# Reshaping a minibinder for a bacterial DUF427 protein

An arginine stands on a strand of this bacterial DUF427 domain-containing protein, and the starting binder met it in several ways: with a salt bridge, with nonpolar contact and with hydrogen bonds to its backbone.

The target: MPRPQSDSSVEEIEMPNHAPGFATRPDYRVDLLSENRRVKVVFGGETIADSSAALRVEETGHGPVHYLPEKDVRLDLMRPTGHHTRCPYKGEASYWTIEVPAGGGSLRRSENAVWAYPTPYDEVSGLAGYYAFYTTRVDSITLT

The 63-residue starting minibinder: MKFTDEEIAAVLRDDELWEEFEPFHRAQLKARGLDPDAYAGPGPDYDIDLYDEIVREFLAARQ

The predicted pose of the binder on its target:
Amino acid sequence: MPRPQSDSSVEEIEMPNHAPGFATRPDYRVDLLSENRRVKVVFGGETIADSSAALRVEETGHGPVHYLPEKDVRLDLMRPTGHHTRCPYKGEASYWTIEVPAGGGSLRRSENAVWAYPTPYDEVSGLAGYYAFYTTRVDSITLT
Amino acid sequence: MKFTDEEIAAVLRDDELWEEFEPFHRAQLKARGLDPDAYAGPGPDYDIDLYDEIVREFLAARQ
Repeated sequence: MPRPQSDSSVEEIEMPNHAPGFATRPDYRVDLLSENRRVKVVFGGETIADSSAALRVEETGHGPVHYLPEKDVRLDLMRPTGHHTRCPYKGEASYWTIEVPAGGGSLRRSENAVWAYPTPYDEVSGLAGYYAFYTTRVDSITLT
Repeated sequence: MKFTDEEIAAVLRDDELWEEFEPFHRAQLKARGLDPDAYAGPGPDYDIDLYDEIVREFLAARQ
């Protein structure tokens, strides 16, 4: 008779990944909200991202930041970089440079214009697979 | 002073170095007239070049 079989190939995923910041700042807030407006990101005449399924992330002491799902982001125009940062609430951020054609075989670049948390802390696990953009490193981020 | 990408990454990934770095980072933000609580981590309001500068200052101070 067949028996149910557990798949142990994912045992390391079961370890907790808690954000250390909340232990020292338990009143710090990171709220992941659905953004109902369309969010469009433009650089160098190209639409880099365009989503009606963005997250609006609200943190203590910050204005809102929009994170767009991977399916709505032009990853083909983005090159990963070696730059990383660590947030005590969200985890390790990875970064991308935007590269778009500028005519004549040349590229226009915006270095480290995009960040994401590929393995966010448990408290903000909904950030996985979402990308955010520096307003100062793109031409526009518009909500409609 | 120049540091390798691996040395910089170790500050973020080694918990002992991170625990030393985090209060240093807060102190450096405060010295620049920034509110460390409003800049708890890198993001759109916090320039990554400033973050990177503070990481390098930390490494330099440790020799």

That arginine is the target's Arg86, one of a run of contact residues from His83 to Tyr89. All structures and binding effects here were computed, and none is an experimental finding. Each variant was compared with the working design, the best one up to that point.

## D37E, D49S and D52V

The binder's Asp37 and Asp49 formed salt bridges with the target's Arg25 and Arg137, while Asp52 rested on the target's His83. Replacing all three gave a predicted loss of affinity. The variant could not be placed reliably, perhaps because it gave up two negative charges and lengthened the side chain bearing a third.

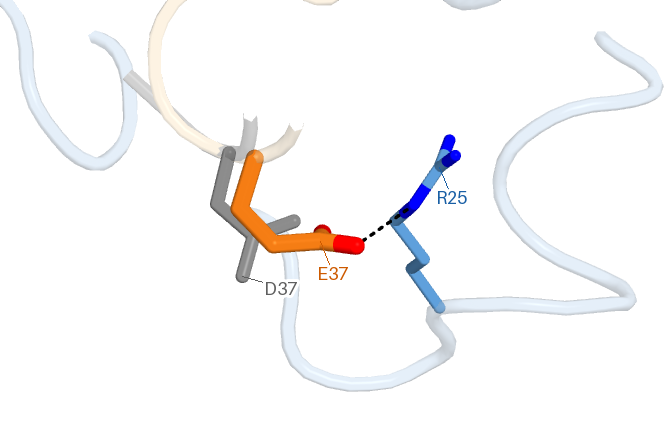
D37E beside the target's Arg25, with the old side chain gray, the new one orange and target residues blue. The close-ups each come from a single predicted structure, whose polar contacts are dashed; the discussion ignores those that don't recur across predictions.

## A9Y and L12A

In the binder's first helix, Ala9 had no steady partner, while Leu12 lay against the target's His84, Thr85 and Arg86. Against the starting design, the predicted advantage went to the variant, which became the working design.

Tyr9 reached the target's Gly82 and His83, and the smaller Ala12 kept leucine's partners, including the backbone hydrogen bond to Arg86. The added aromatic surface may have helped, though neither replacement was tested alone.

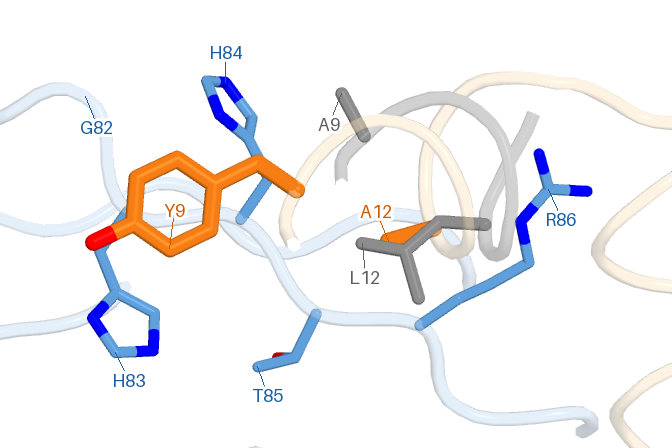
A9Y and L12A along the target's Gly82 to Arg86.

## G41Y, P44E and I48P

In the binder's long loop, Gly41 grazed the target's Arg86 and Cys87, and Pro44 sat on Val65 and Trp115. Ile48, in the fourth helix, touched the target's His83, Tyr95, Asn112, Tyr134 and Arg137. The predicted binding call for replacing all three was a large loss.

Tyr41 found Cys87 and Pro88, but Pro48 lost Asn112 and Glu44 hardly reached proline's old partners. A carboxylate is probably a poor substitute on that nonpolar patch.

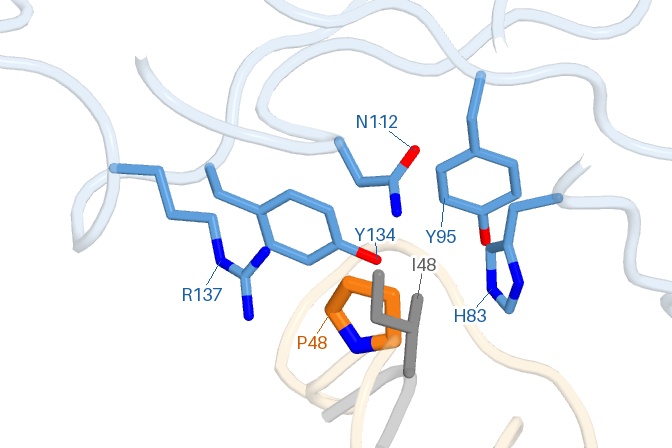
I48P among the target's His83, Tyr95, Asn112, Tyr134 and Arg137.

## W18Y, P44E and D45Y

The binder's Trp18, in the second helix, covered the target's Arg86 and Pro88. Pro44 lay on Val65 and Trp115, and Asp45 skimmed Gly63. The binder bearing these replacements was predicted to engage far less tightly than the working design. No dependable pose emerged to show why.

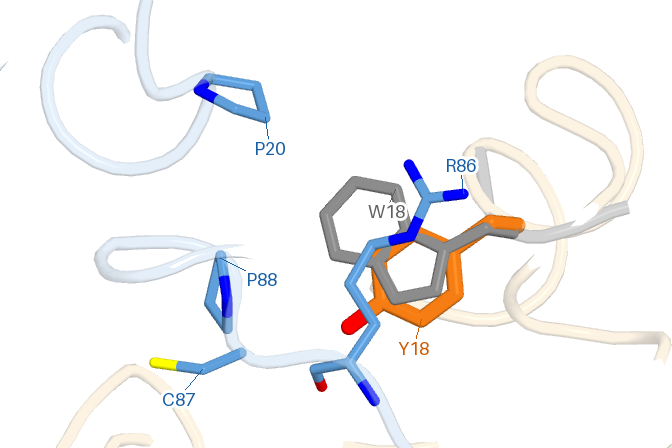
W18Y, laid onto the earlier pose, near the target's Arg86, Cys87 and Pro88.

## G41Y

On its own, replacing the binder's Gly41, which only brushed the target's Arg86 and Cys87, lowered predicted affinity. The ring settled against Cys87 and Pro88, but the binder's Ala12 stopped nestling against Thr85 and Arg86. In this background, making room for tyrosine may have cost contact elsewhere.

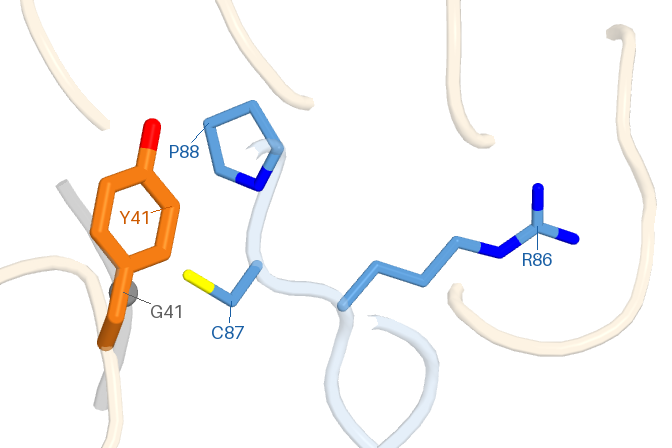
G41Y beside the target's Arg86, Cys87 and Pro88.

## R13E, R26Q and Y51V

The binder's Arg13 paired with the target's Glu92, and Arg26 sat near the like-charged Arg25. Tyr51 leaned on the target's Thr85 and hydrogen-bonded to the Arg86 backbone. This variant brought a large predicted loss.

The binder took a different pose, with Glu13 bridging to the target's Arg29, Val51 on Gly61 and Gln26 unengaged. Reversing a paired charge and removing a hydrogen-bonding ring plausibly undermined the original fit.

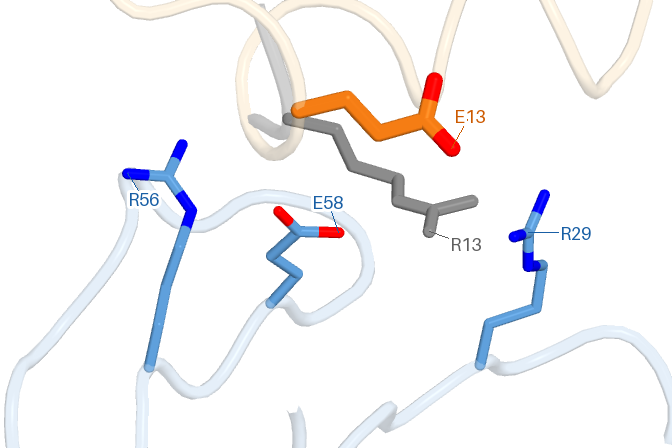
R13E near the target's Arg29, Arg56 and Glu58, with the old binder laid onto the new pose.

## W18Y and P44E

This pair replaced the binder's Trp18, on the target's Arg86 and Pro88, and Pro44, on Val65 and Trp115. The working design held a large predicted advantage. The pose changed, leaving Tyr18 on the target's Gly63 and Pro64 and Glu44 just within reach of Arg86. Either replacement could have caused the move.

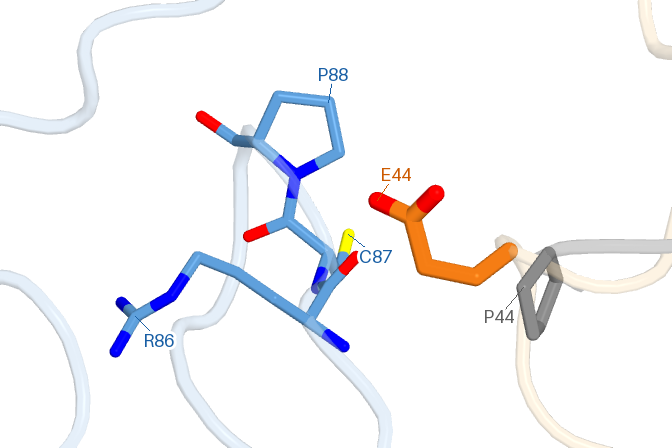
P44E near the target's Arg86, Cys87 and Pro88, with the old binder laid onto the new pose.

## D45Y

The binder's Asp45 made only glancing contact with the target's Gly63. The predicted call for tyrosine there was a large loss, with no reliable pose. So faint a contact does not explain the result, and aspartate may instead help shape the binder's loop.

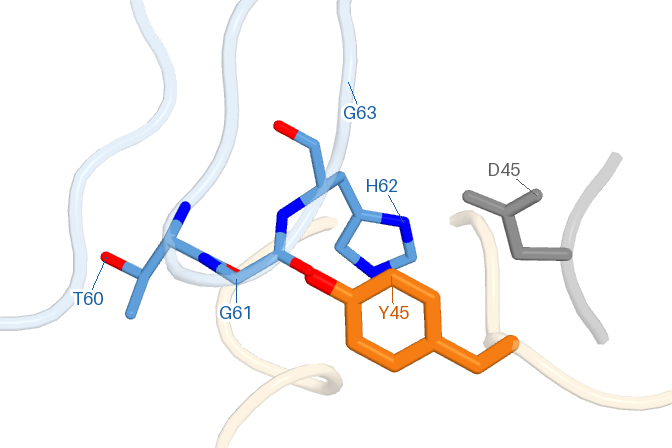
D45Y, laid onto the earlier pose, beside the target's Thr60 to Gly63.

## Y39D

Tyr39, in the binder's third helix, just reached the target's His62. With aspartate there, the binder was predicted to engage less tightly. Asp39 still grazed His62, but the binder's Pro42 slipped off the target's Thr85, so the ring may have supported the adjoining loop.

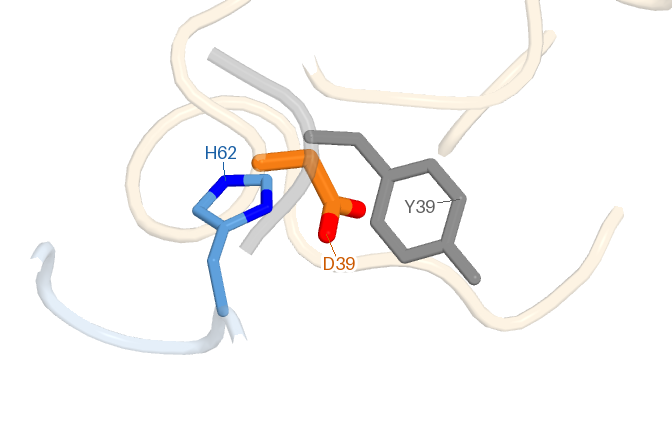
Y39D near the target's His62.

## P44E and I48P

The binder's Pro44 rested on the target's Val65 and Trp115, and Ile48 on the patch around His83 and Tyr134. Replacing both lowered predicted affinity. Glu44 hydrogen-bonded to the target's Thr135, while Pro48 kept isoleucine's partners except Asn112. Polar bonds that compete with water may not have repaid the lost nonpolar contact.

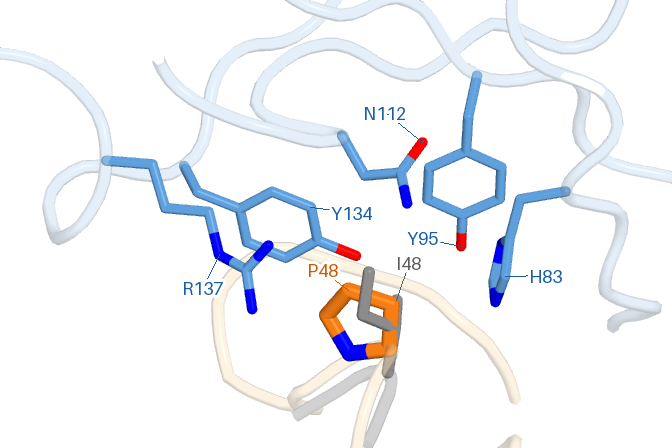
I48P with the target's His83, Tyr95, Asn112, Tyr134 and Arg137.

## W18Y, G41Y and I48P

Here the binder's Trp18 (on the target's Arg86 and Pro88), Gly41 (grazing Arg86 and Cys87) and Ile48 (on the His83 and Tyr134 patch) were replaced together. The result was a predicted gain, and all three were carried forward.

Tyr18 kept tryptophan's partners and added a hydrogen bond to the Arg86 backbone. Tyr41 spread across Cys87, Pro88 and Tyr89, while Pro48 held His83, Tyr134 and Arg137. Since G41Y alone had lost ground, its value seems to depend on the accompanying replacements.

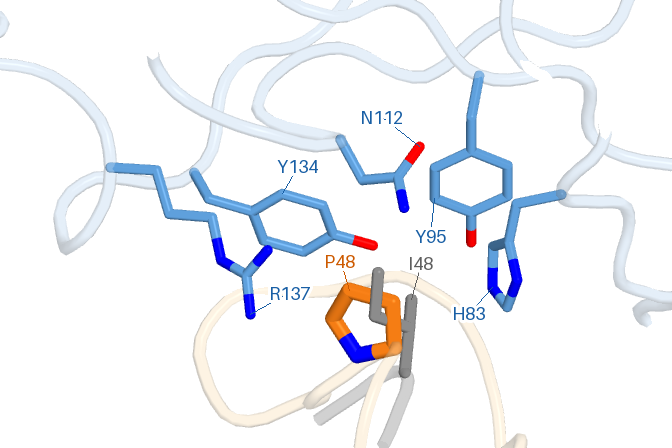
I48P facing the target's His83, Tyr95, Asn112, Tyr134 and Arg137.

## Q28E and P44E

The binder's Gln28 had no steady partner, and Pro44 now touched the target's His62 and Val65. The predicted advantage stayed with the working design. Glu28 remained unengaged, and Glu44 again traded proline's contacts for hydrogen bonds to Thr135, making it the likelier culprit.

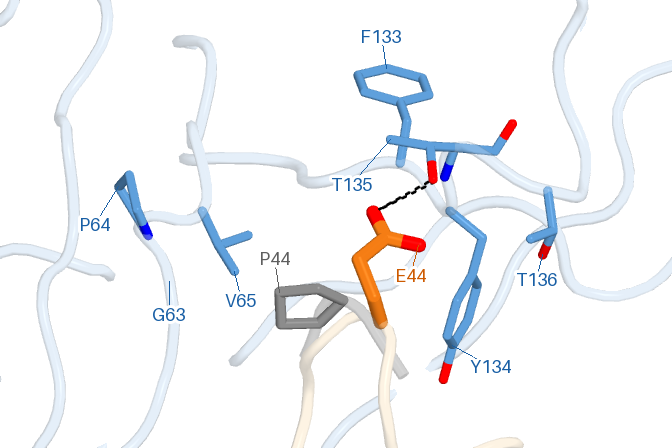
P44E near the target's Val65, Tyr134 and Thr135.

## A12L and R13Q

The binder's Ala12 touched the target's His84 and Thr85, and both it and Arg13 made backbone hydrogen bonds to Arg86. The predicted call for this pair was a large loss.

Leu12 added contact with Arg86, but Gln13 had no steady partner and the binder's Tyr18 left the target's Pro88. Either the extra bulk or the missing positive charge could have been responsible.

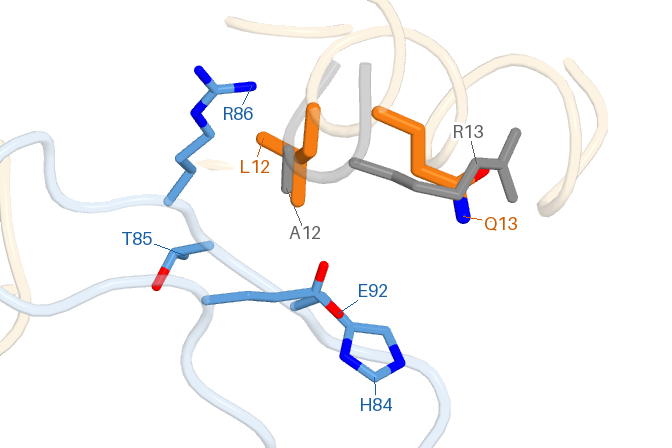
A12L and R13Q beside the target's His84, Thr85, Arg86 and Glu92.

## Y39D, P44E and D45Y

Of these binder positions, only Pro44 now had steady partners, the target's His62 and Val65. The variant was predicted to engage far less tightly, and no trustworthy pose appeared. That echoed the earlier losses from Y39D and D45Y individually.

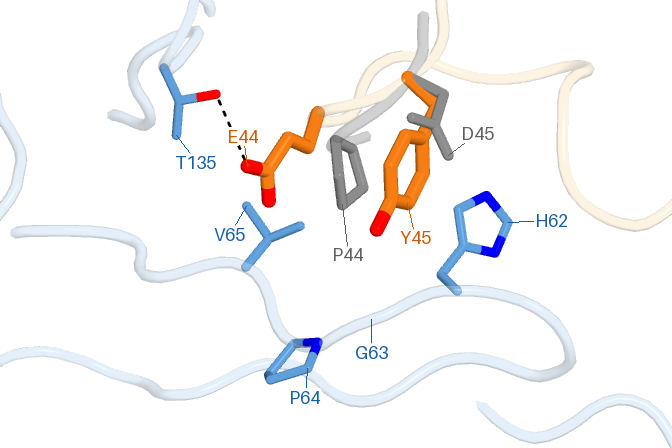
P44E and D45Y near the target's His62 to Val65 and Thr135.

## Y39D in the new background

The binder's Tyr39 no longer touched the target consistently. Replacing it with aspartate cut predicted affinity sharply. Asp39 only skimmed the target's His62, while the binder's Tyr9 and Tyr18 lost their hydrogen bonds to Glu92 and the Arg86 backbone. Again, the effect looked indirect.

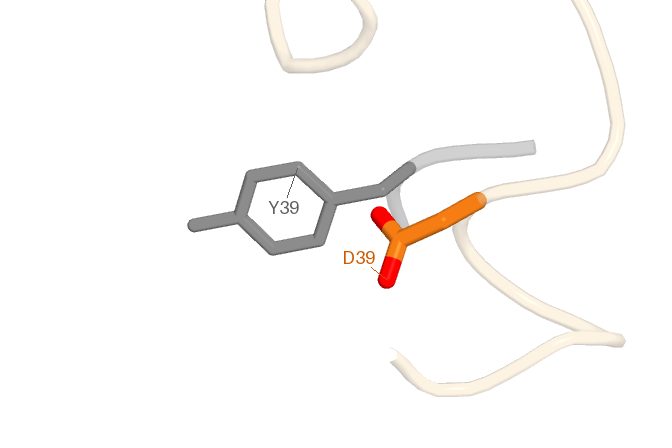
Y39D, with no target residue close enough to be drawn.

## T4S, P44E and D52E

The binder's Thr4 had no steady partner, Pro44 lay on the target's His62 and Val65, and Asp52 hydrogen-bonded to His83. This variant gave a predicted loss. Ser4 stayed unengaged, Glu44 bonded to Thr135, and Glu52 hardly reached His83, suggesting that the shorter aspartate fit better.

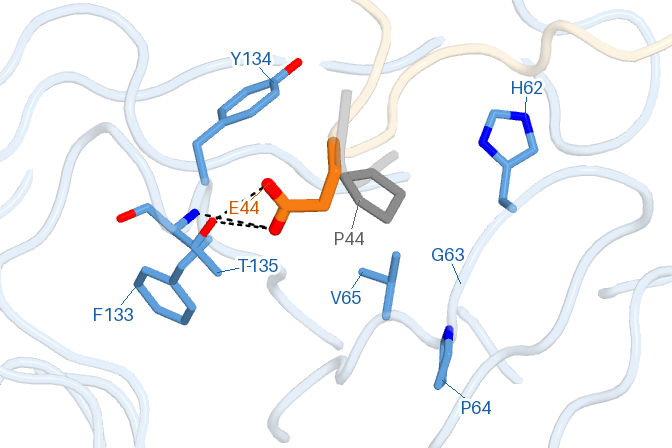
P44E near the target's His62, Val65 and Thr135.

## Y46H

Tyr46, in the binder's long loop, lay against the target's Thr85 and Tyr134. The predicted advantage went to the variant by a large margin, and histidine was kept.

His46 gave up Thr85 but both touched and hydrogen-bonded to Tyr134. Its smaller ring, with nitrogens that can donate or accept hydrogen bonds, probably suited that neighbor. The binder's Tyr9 also moved from the target's Glu92 back to Gly82 and His83.

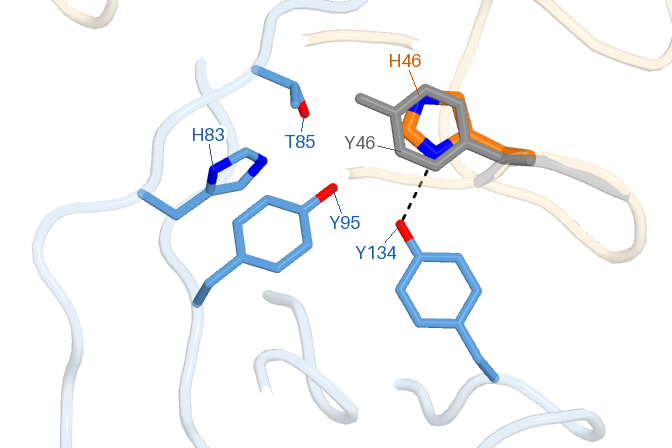
Y46H among the target's His83, Thr85, Tyr95 and Tyr134.

## What this target wants from a binder

The best design carried A9Y, L12A, W18Y, G41Y, Y46H and I48P. It was predicted to bind far better than the start, with a confidently modelled interface.

Its sequence: MKFTDEEIYAVARDDELYEEFEPFHRAQLKARGLDPDAYAYPGPDHDPDLYDEIVREFLAARQ

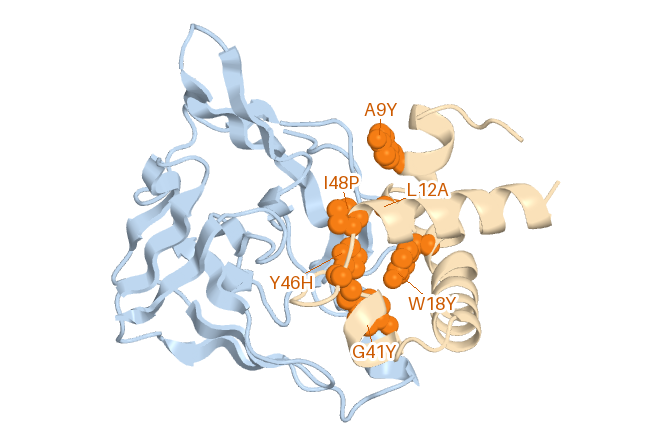
The final complex, with the target pale blue, the binder pale orange and the changed side chains as orange spheres.

The predictions favor a binder that surrounds the target's Arg86, with Asp15 pairing with its charge and Ala12, Arg13, Tyr18 and Tyr51 hydrogen-bonding to its backbone. On either side, aromatic rings at binder positions 9 and 41 cover Gly82 to His84 and Cys87 to Tyr89, though these arrived in combinations and share the credit.

Around the target's Tyr134, the predictions favor a small polar ring at binder position 46, the clearest single improvement, with a compact proline at 48. The best design also kept complementary charges: Arg13 for the target's Glu92, Asp37 for Arg25, and Asp47 and Asp49 for Arg137.

They disfavor aspartate in place of the binder's Tyr39 and tyrosine in place of Asp45, although neither position made much contact. Every variant that replaced Pro44 with glutamate or removed Arg13 also fared worse, always alongside other replacements, so both residues are best left in place.